# A minibinder against the Thoeris protein ThsB

The target is the bacterial Thoeris protein ThsB, a TIR-like domain-containing protein.

Target sequence: MAKKKVFVSFDYTNDKHYKFLLNAWDANKNLDFVFNDCSSDEIQSNNIPTIRGGLTRRINTTTYTLVIVGKEANKQHKDHVDIGYKNWINFEVAKSKEHGNKLVAVKLDKSYESPDQLLNSGAKWAMSFSQDAIIKALNEA

Starting binder sequence: QLTKSQRLQEYILELLREFERRIRNGEPVDEKEADRIFDKLFKELQRLLKEEAEEEEEEEENQ

A model of the two together, with the target as the first chain:
Amino acid sequence: MAKKKVFVSFDYTNDKHYKFLLNAWDANKNLDFVFNDCSSDEIQSNNIPTIRGGLTRRINTTTYTLVIVGKEANKQHKDHVDIGYKNWINFEVAKSKEHGNKLVAVKLDKSYESPDQLLNSGAKWAMSFSQDAIIKALNEA
Amino acid sequence: QLTKSQRLQEYILELLREFERRIRNGEPVDEKEADRIFDKLFKELQRLLKEEAEEEEEEEENQ
């Protein structure tokens, strides 16, 4: 069966190594999921409409969205007005909901504030950053 | 009972938490060196995960 594609929504500046850890999991051919390697920092543009379009296209190739909730996952972005949401993670969650993606989230620390767009979203939560917890949450979504 | 890849993942996560702790506490961190260290660890993890998946497939085919 084809692997399920997962869009990973994360704060590149603070949390990129957690994303890279997820990418390494793709070396396991027996997992049912493959993790998509796209974020706002990977799009070669400073033009916000271009970034919005690129992220939306990446999300639209996936069926799951995994949000890494780090320390600044719900921090207001200086360009929040042009983004149309508090920050890029919130934009990505909103677009994931519009596309009908199943939502999963993992908190890096229980004290960290969740992105607003996850509130009342029906997202499944991995309560620790471990493969077992994340894969379990993905299977339950 | 943990596999080699599971043990390496736990080690990587411990280092990530220590890296974050140093940043939060204002301790000096060489981000380029950290990137280099983690890149090596991620490459080794990829190798272990591939090997373990291949071993798992061989066991299933031989049953």

All structures and outcomes described here are predictions from a structural model, plausible but unverified by experiment.

## The patches around target Trp25 and Leu21

The first design carries L49H, in the binder's second helix, where Leu49 rests against target Trp25, Ala27 and Asn28. Compared with the parent sequence, meaning the best design so far, the variant is predicted to bind far more weakly. It has no reliable position on the target, so its contacts cannot be read. Histidine is flat and polar, and probably fits poorly where leucine covers the surface beside the tryptophan. Leu49 stays.

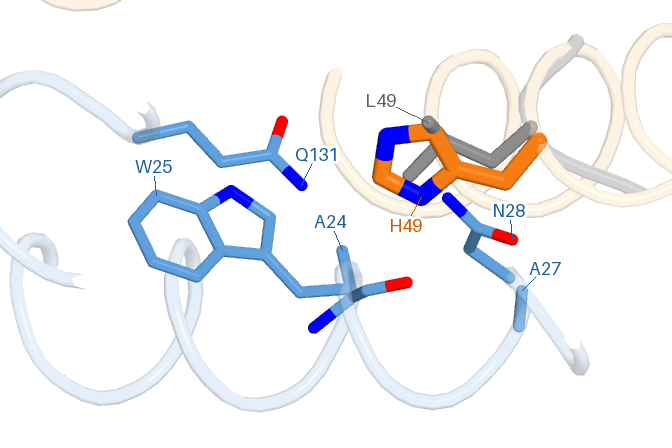
L49H, overlaid on the parent's pose near target Trp25, Ala27 and Asn28, with the old side chain in gray, the new one in orange and target residues in blue. Here and below, any dashes link polar atoms that lie close in one sampled model; the description keeps to bonds found in a majority of the models.

The next mutation, L13Q, lies in the first helix, where binder Leu13 meets target Tyr18, Leu21 and Phe129. Should the binder carry it, affinity is expected to fall steeply. No convincing complex emerges, and the mutation is dropped. Glutamine is close to leucine in size, but its amide would likely have to shed water in a hydrophobic patch that offers few hydrogen bonds in return.

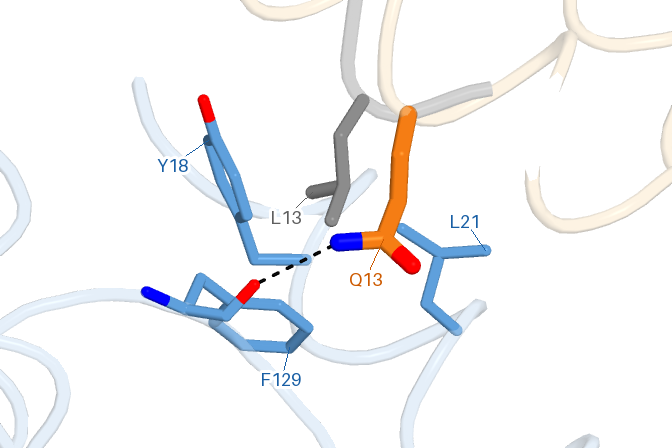
L13Q among target Tyr18, Leu21 and Phe129.

D35Y, A53Y and E57T come together along the second helix. Binder Asp35 forms a salt bridge with target Lys16 and a hydrogen bond to His17. Binder Ala53 touches target Asn28 and makes a backbone hydrogen bond to target Asn30, which binder Glu57 only grazes. With these mutations, the modelled binder appears to bind much less tightly. Its placement is uncertain, and the parent sequence stands. The lost charge pair or the added bulk could be responsible, but this design cannot separate them.

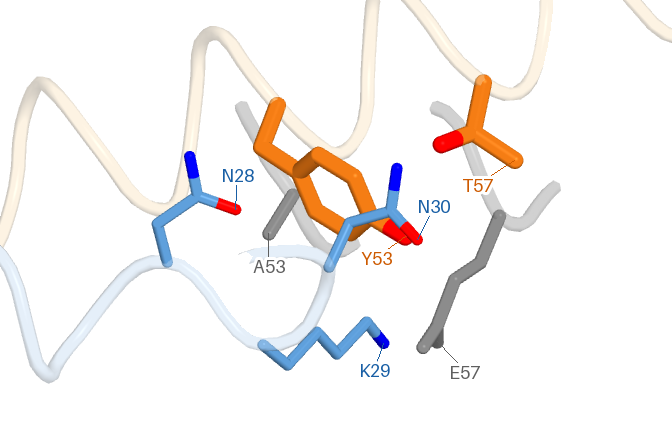
A53Y and E57T beside target Asn28, Lys29 and Asn30.

Another design combines L13F and Q46V with L49H. The binder's leucines face the patches around target Leu21 and Trp25, while its Gln46 lies against target Ala24 and Ala27. Under these mutations, computed affinity goes down sharply. No dependable bound arrangement is found, and none of the changes is kept. Because L49H alone has a similar effect, the result says little about its companions.

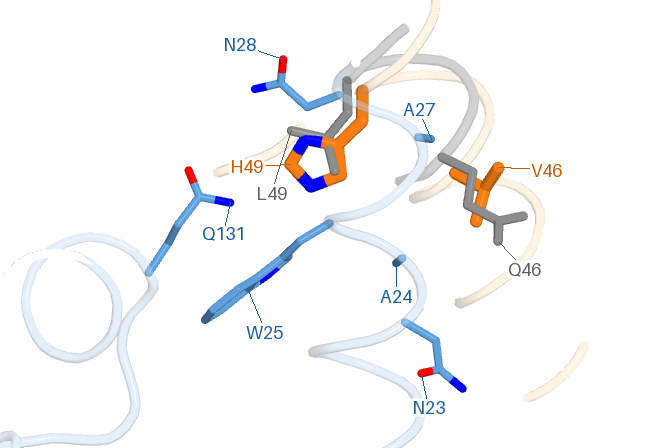
L49H and Q46V near target Ala24, Trp25, Ala27 and Asn28.

## Along the target helix, from His17 to Ala24

F42I alters the middle of the binder's second helix, where Phe42 contacts target His17, Phe20 and Leu21. The predicted verdict is an improved binder, and this design becomes the parent sequence. Ile42 still meets target Phe20 and Leu21 but no longer reaches His17. A compact aliphatic side chain may sit more comfortably between the helices than a rigid ring, even though it touches less of the target.

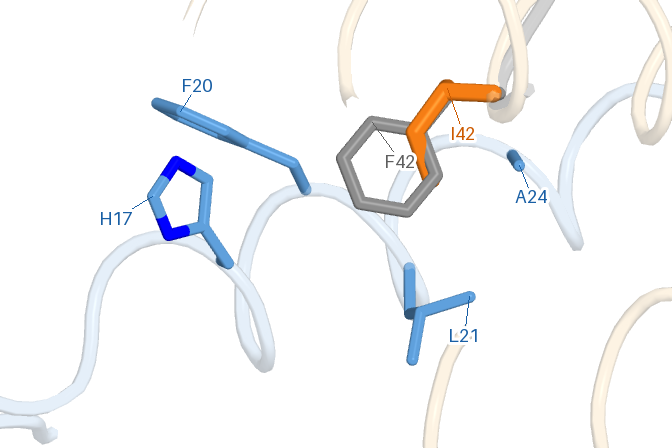
F42I facing target His17, Phe20, Leu21 and Ala24.

One turn away, F38I makes the same exchange at binder Phe38, which leans on target His17. With F38I in place, the binder is predicted to underperform the parent sequence. Ile38 still touches target His17, and binder Asp39 gains a hydrogen bond to it, but the distant binder Ala53 loses its contacts with target Asn28 and Asn30. This suggests that the helix shifts, at a cost to its far end. The parent keeps Phe38.

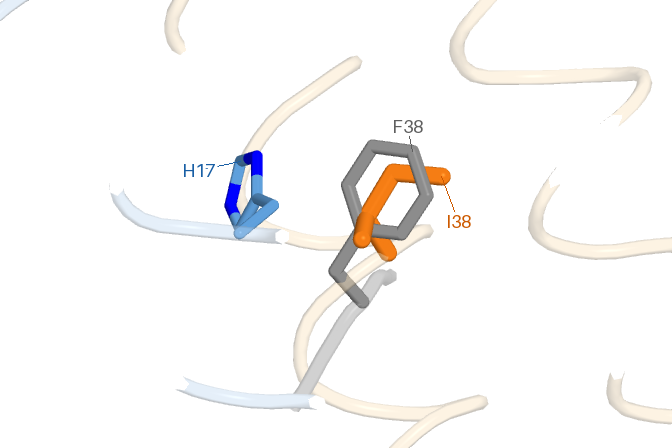
F38I next to target His17.

L13F, F38R and A53H together span the interface, replacing binder residues that touch the target's Leu21 patch, His17 and the Asn28 loop, respectively. Against the parent sequence, this variant is predicted to bind far more weakly. The model cannot place it with confidence, and it is set aside. Crowding at binder position 13 or 53 is plausible, as is repulsion between the new arginine and target Lys16, but no single cause can be assigned.

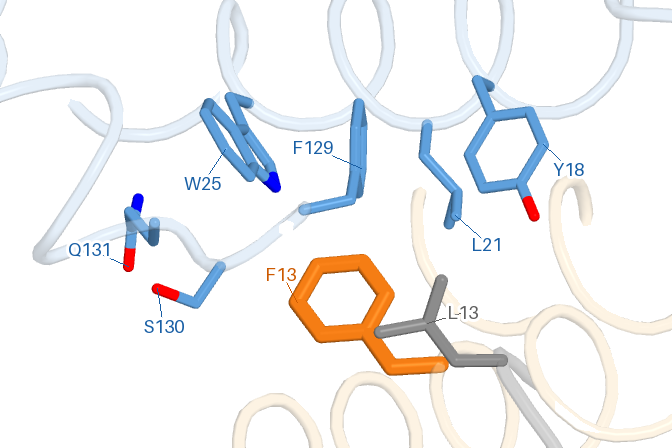
L13F amid target Tyr18, Leu21, Trp25 and Phe129.

L45E changes a leucine of the binder's second helix that covers target Ala24. Should the binder carry this mutation, its predicted affinity falls a long way. No well-defined complex results, and Leu45 is retained. The target alanine offers only a methyl group, so a carboxylate here would probably be partly buried with no opposite charge to compensate.

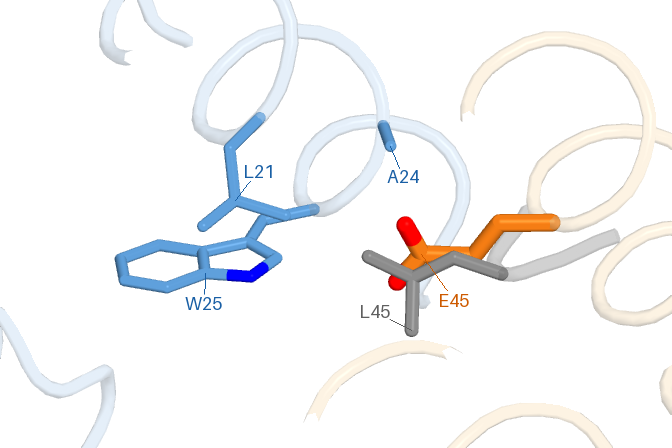
L45E near target Leu21, Ala24 and Trp25.

## The rings of target His17 and Tyr18

F38Y adds a hydroxyl to the binder ring that lies against target His17. With F38Y, the binder appears in the model to bind less tightly, and the mutation is not kept. Tyr38 touches the same histidine, and no contact changes elsewhere, so the contacts do not explain the loss.

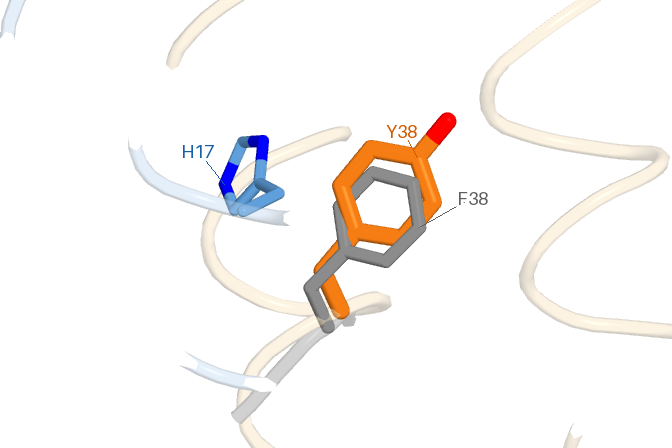
F38Y alongside target His17.

In the first helix, L16F replaces a binder leucine that nestles against target His17 and Tyr18. Under this mutation, predicted affinity goes down. Phe16 keeps those partners, but binder Glu20 loses its hydrogen bond and packing with target Tyr18, and binder Asp35 loses its salt bridge to target Lys16. The larger ring may prop this end of the interface open and separate the neighbouring polar pairs. The parent sequence is unchanged.

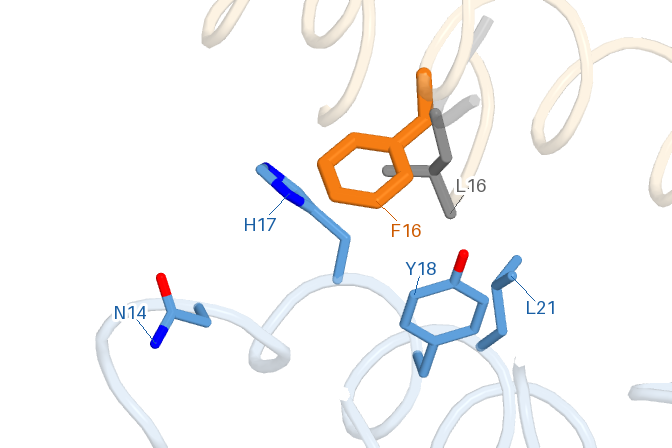
L16F with target Asn14, His17, Tyr18 and Leu21.

## Target Trp25 and the loop beyond it

A53Y now appears alone, at the binder alanine that touches target Asn28 and makes a backbone hydrogen bond to Asn30. The computed verdict is a severely impaired binder, and Ala53 stays. Tyr53 gives up those contacts and lies against target Lys29 instead. Farther along the helix, binder Ile42 parts from target Leu21, and binder Gln46 from target Ala27. The tyrosine seems too large for the close approach of helix and loop, and it could by itself account for the earlier result with D35Y and E57T.

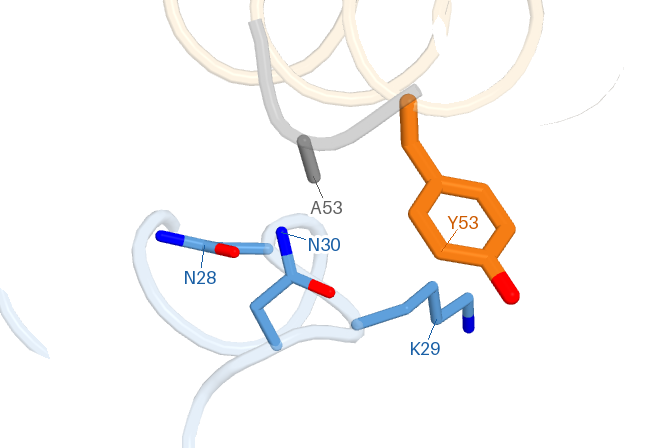
A53Y beside target Asn28, Lys29 and Asn30.

Q9L sits early in the first helix, where binder Gln9 forms hydrogen bonds to target Trp25 and Gln131. With Q9L in place, the binder is expected to fall far short of the parent sequence. No trustworthy binding mode is found, and Gln9 remains. A leucine side chain cannot form hydrogen bonds, which suggests that the amide helps to position the helix in a way that extra hydrophobic surface cannot.

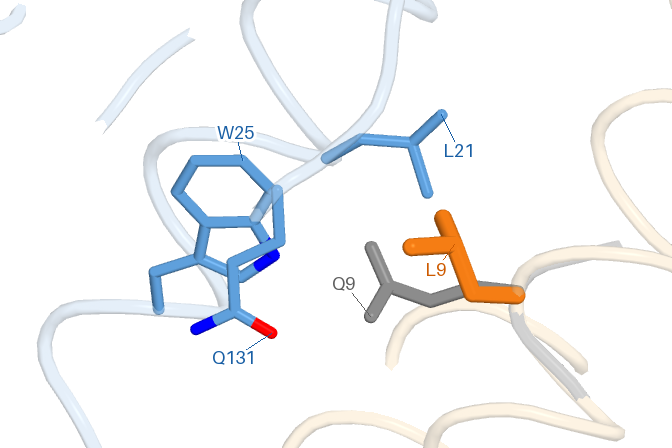
Q9L near target Leu21, Trp25 and Gln131.

L49I returns to binder Leu49, which in the current parent touches target Trp25 and Ala27. Set against that parent, the variant is predicted to bind tighter, and L49I is carried forward with F42I. Ile49 keeps these partners and also reaches target Ala24 and Asn28. There are losses too: binder Ile42 leaves target Leu21, binder Gln46 leaves target Ala27, and binder Ala53 loses its backbone hydrogen bond to target Asn30. Isoleucine, unlike histidine, preserves the aliphatic character of the position, and branching nearer the backbone may improve the local fit enough to outweigh those losses.

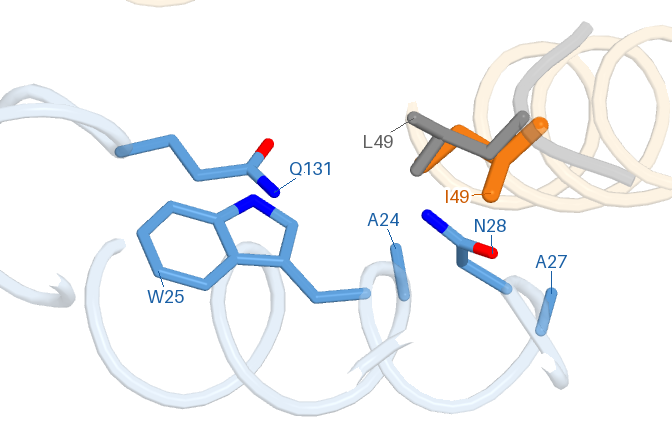
L49I among target Ala24, Trp25, Ala27 and Asn28.

## Across the interface, from target His17 to Asn28

L16I, I23K and F38I arrive in one design. Binder Leu16 contacts target His17 and Tyr18, binder Phe38 contacts the same histidine, and Ile23, in the binder's first helix, has no lasting contact with the target. With these mutations, the modelled binder appears to bind more tightly, and all three enter the parent sequence.

Ile16 and Ile38 keep their predecessors' partners, Lys23 makes no consistent contact, and binder Ile42 regains target Leu21. F38I was unfavorable alone in an earlier parent, so either its effect depends on the surrounding residues or the other mutations outweigh it. The isoleucines may settle around the target helix better as a set, but no single mutation can take the credit.

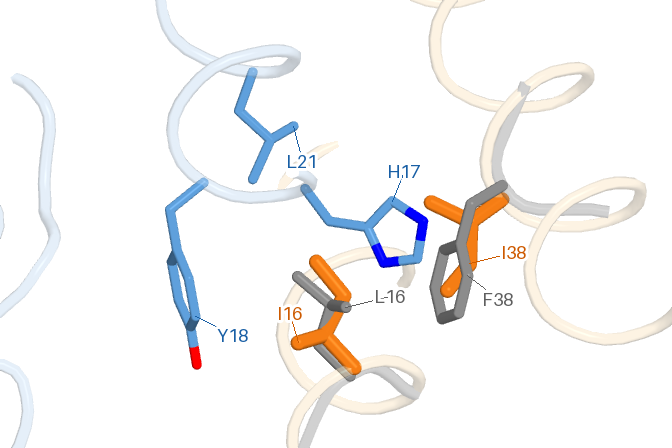
L16I and F38I around target His17, Tyr18 and Leu21.

L13I, I42P and A53G involve both binder helices. Leu13 meets target Tyr18, Leu21 and Phe129, binder Ile42 meets target Phe20 and Leu21, and binder Ala53 meets target Asn28. With this combination, the binder is predicted to bind much less tightly. It finds no clear seat on the target and is discarded. Proline interrupts a helix's backbone hydrogen bonds and glycine makes it more flexible, so a destabilized second helix is a likely cause, although none of these mutations is tested alone.

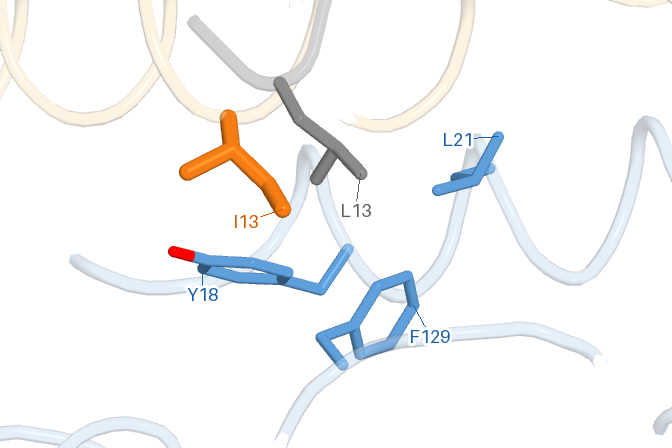
L13I facing target Tyr18, Leu21 and Phe129.

A53L lengthens the binder side chain that rests on target Asn28. Under A53L, computed affinity goes down, and the alanine is kept. Leu53 still touches target Asn28, and binder Gln9 gains contact with target Leu21, but binder Ile49 loses target Ala24 and Trp25. As with tyrosine, extra bulk against the loop appears to disturb packing farther along the helix.

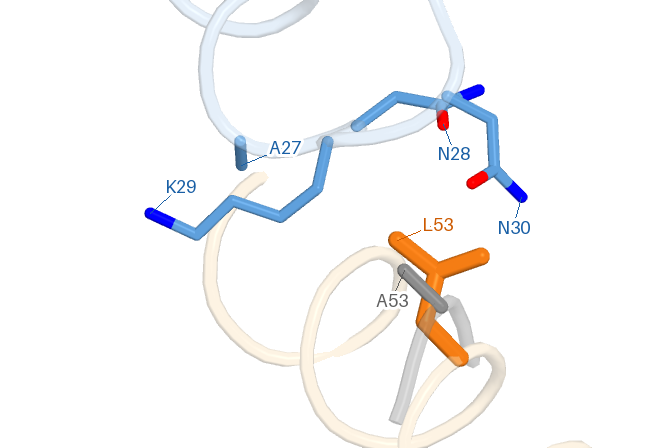
A53L beside target Ala27, Asn28, Lys29 and Asn30.

## The interface as a whole

The best design overall carries L16I, I23K, F38I, F42I and L49I. It is predicted to bind far better than the starting sequence, and its interface is modelled with confidence.

Final binder sequence: QLTKSQRLQEYILELIREFERRKRNGEPVDEKEADRIIDKLIKELQRLIKEEAEEEEEEEENQ

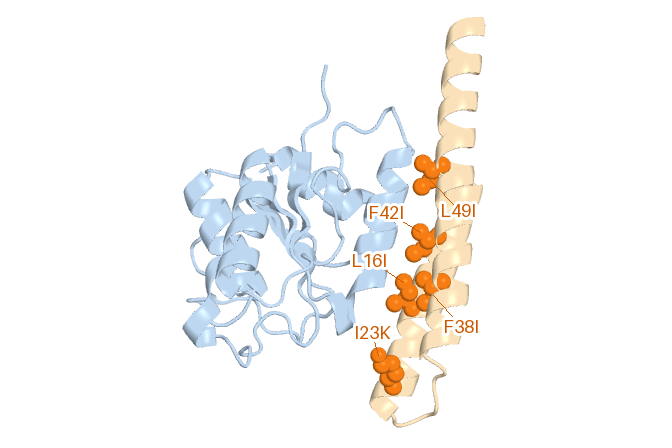
The whole final complex, with the target in pale blue, the binder in pale orange and the side chains that differ from the start as orange spheres.

The predictions favor a pair of helices that present medium-sized aliphatic side chains to the target helix running from His17 to Ala27. On the binder's first helix, Leu13 covers the patch of target Tyr18, Leu21 and Phe129, and binder Ile12 also touches that leucine. On the second, Leu45 covers target Ala24. Isoleucine is favored at binder position 42, against target Phe20 and Leu21, and at position 49, beside target Trp25. Isoleucines at binder positions 16 and 38, around target His17, are supported only as a group with I23K.

Around this core, the favored designs keep their polar partners: binder Gln9 for target Trp25, binder Glu20 for target Tyr18, and binder Asp35 for target Lys16 and His17. In the best design, binder Glu57 also forms a salt bridge with target Lys29. Of these, only Gln9 is tested by a single mutation. Facing the target loop, binder position 53 does best with the small alanine.

The predictions argue against polar or charged side chains at binder positions 13, 45 and 49, against losing the amide at 9, and against phenylalanine at 16, tyrosine at 38 or bulk at 53. Helix-breaking residues are probably best avoided as well.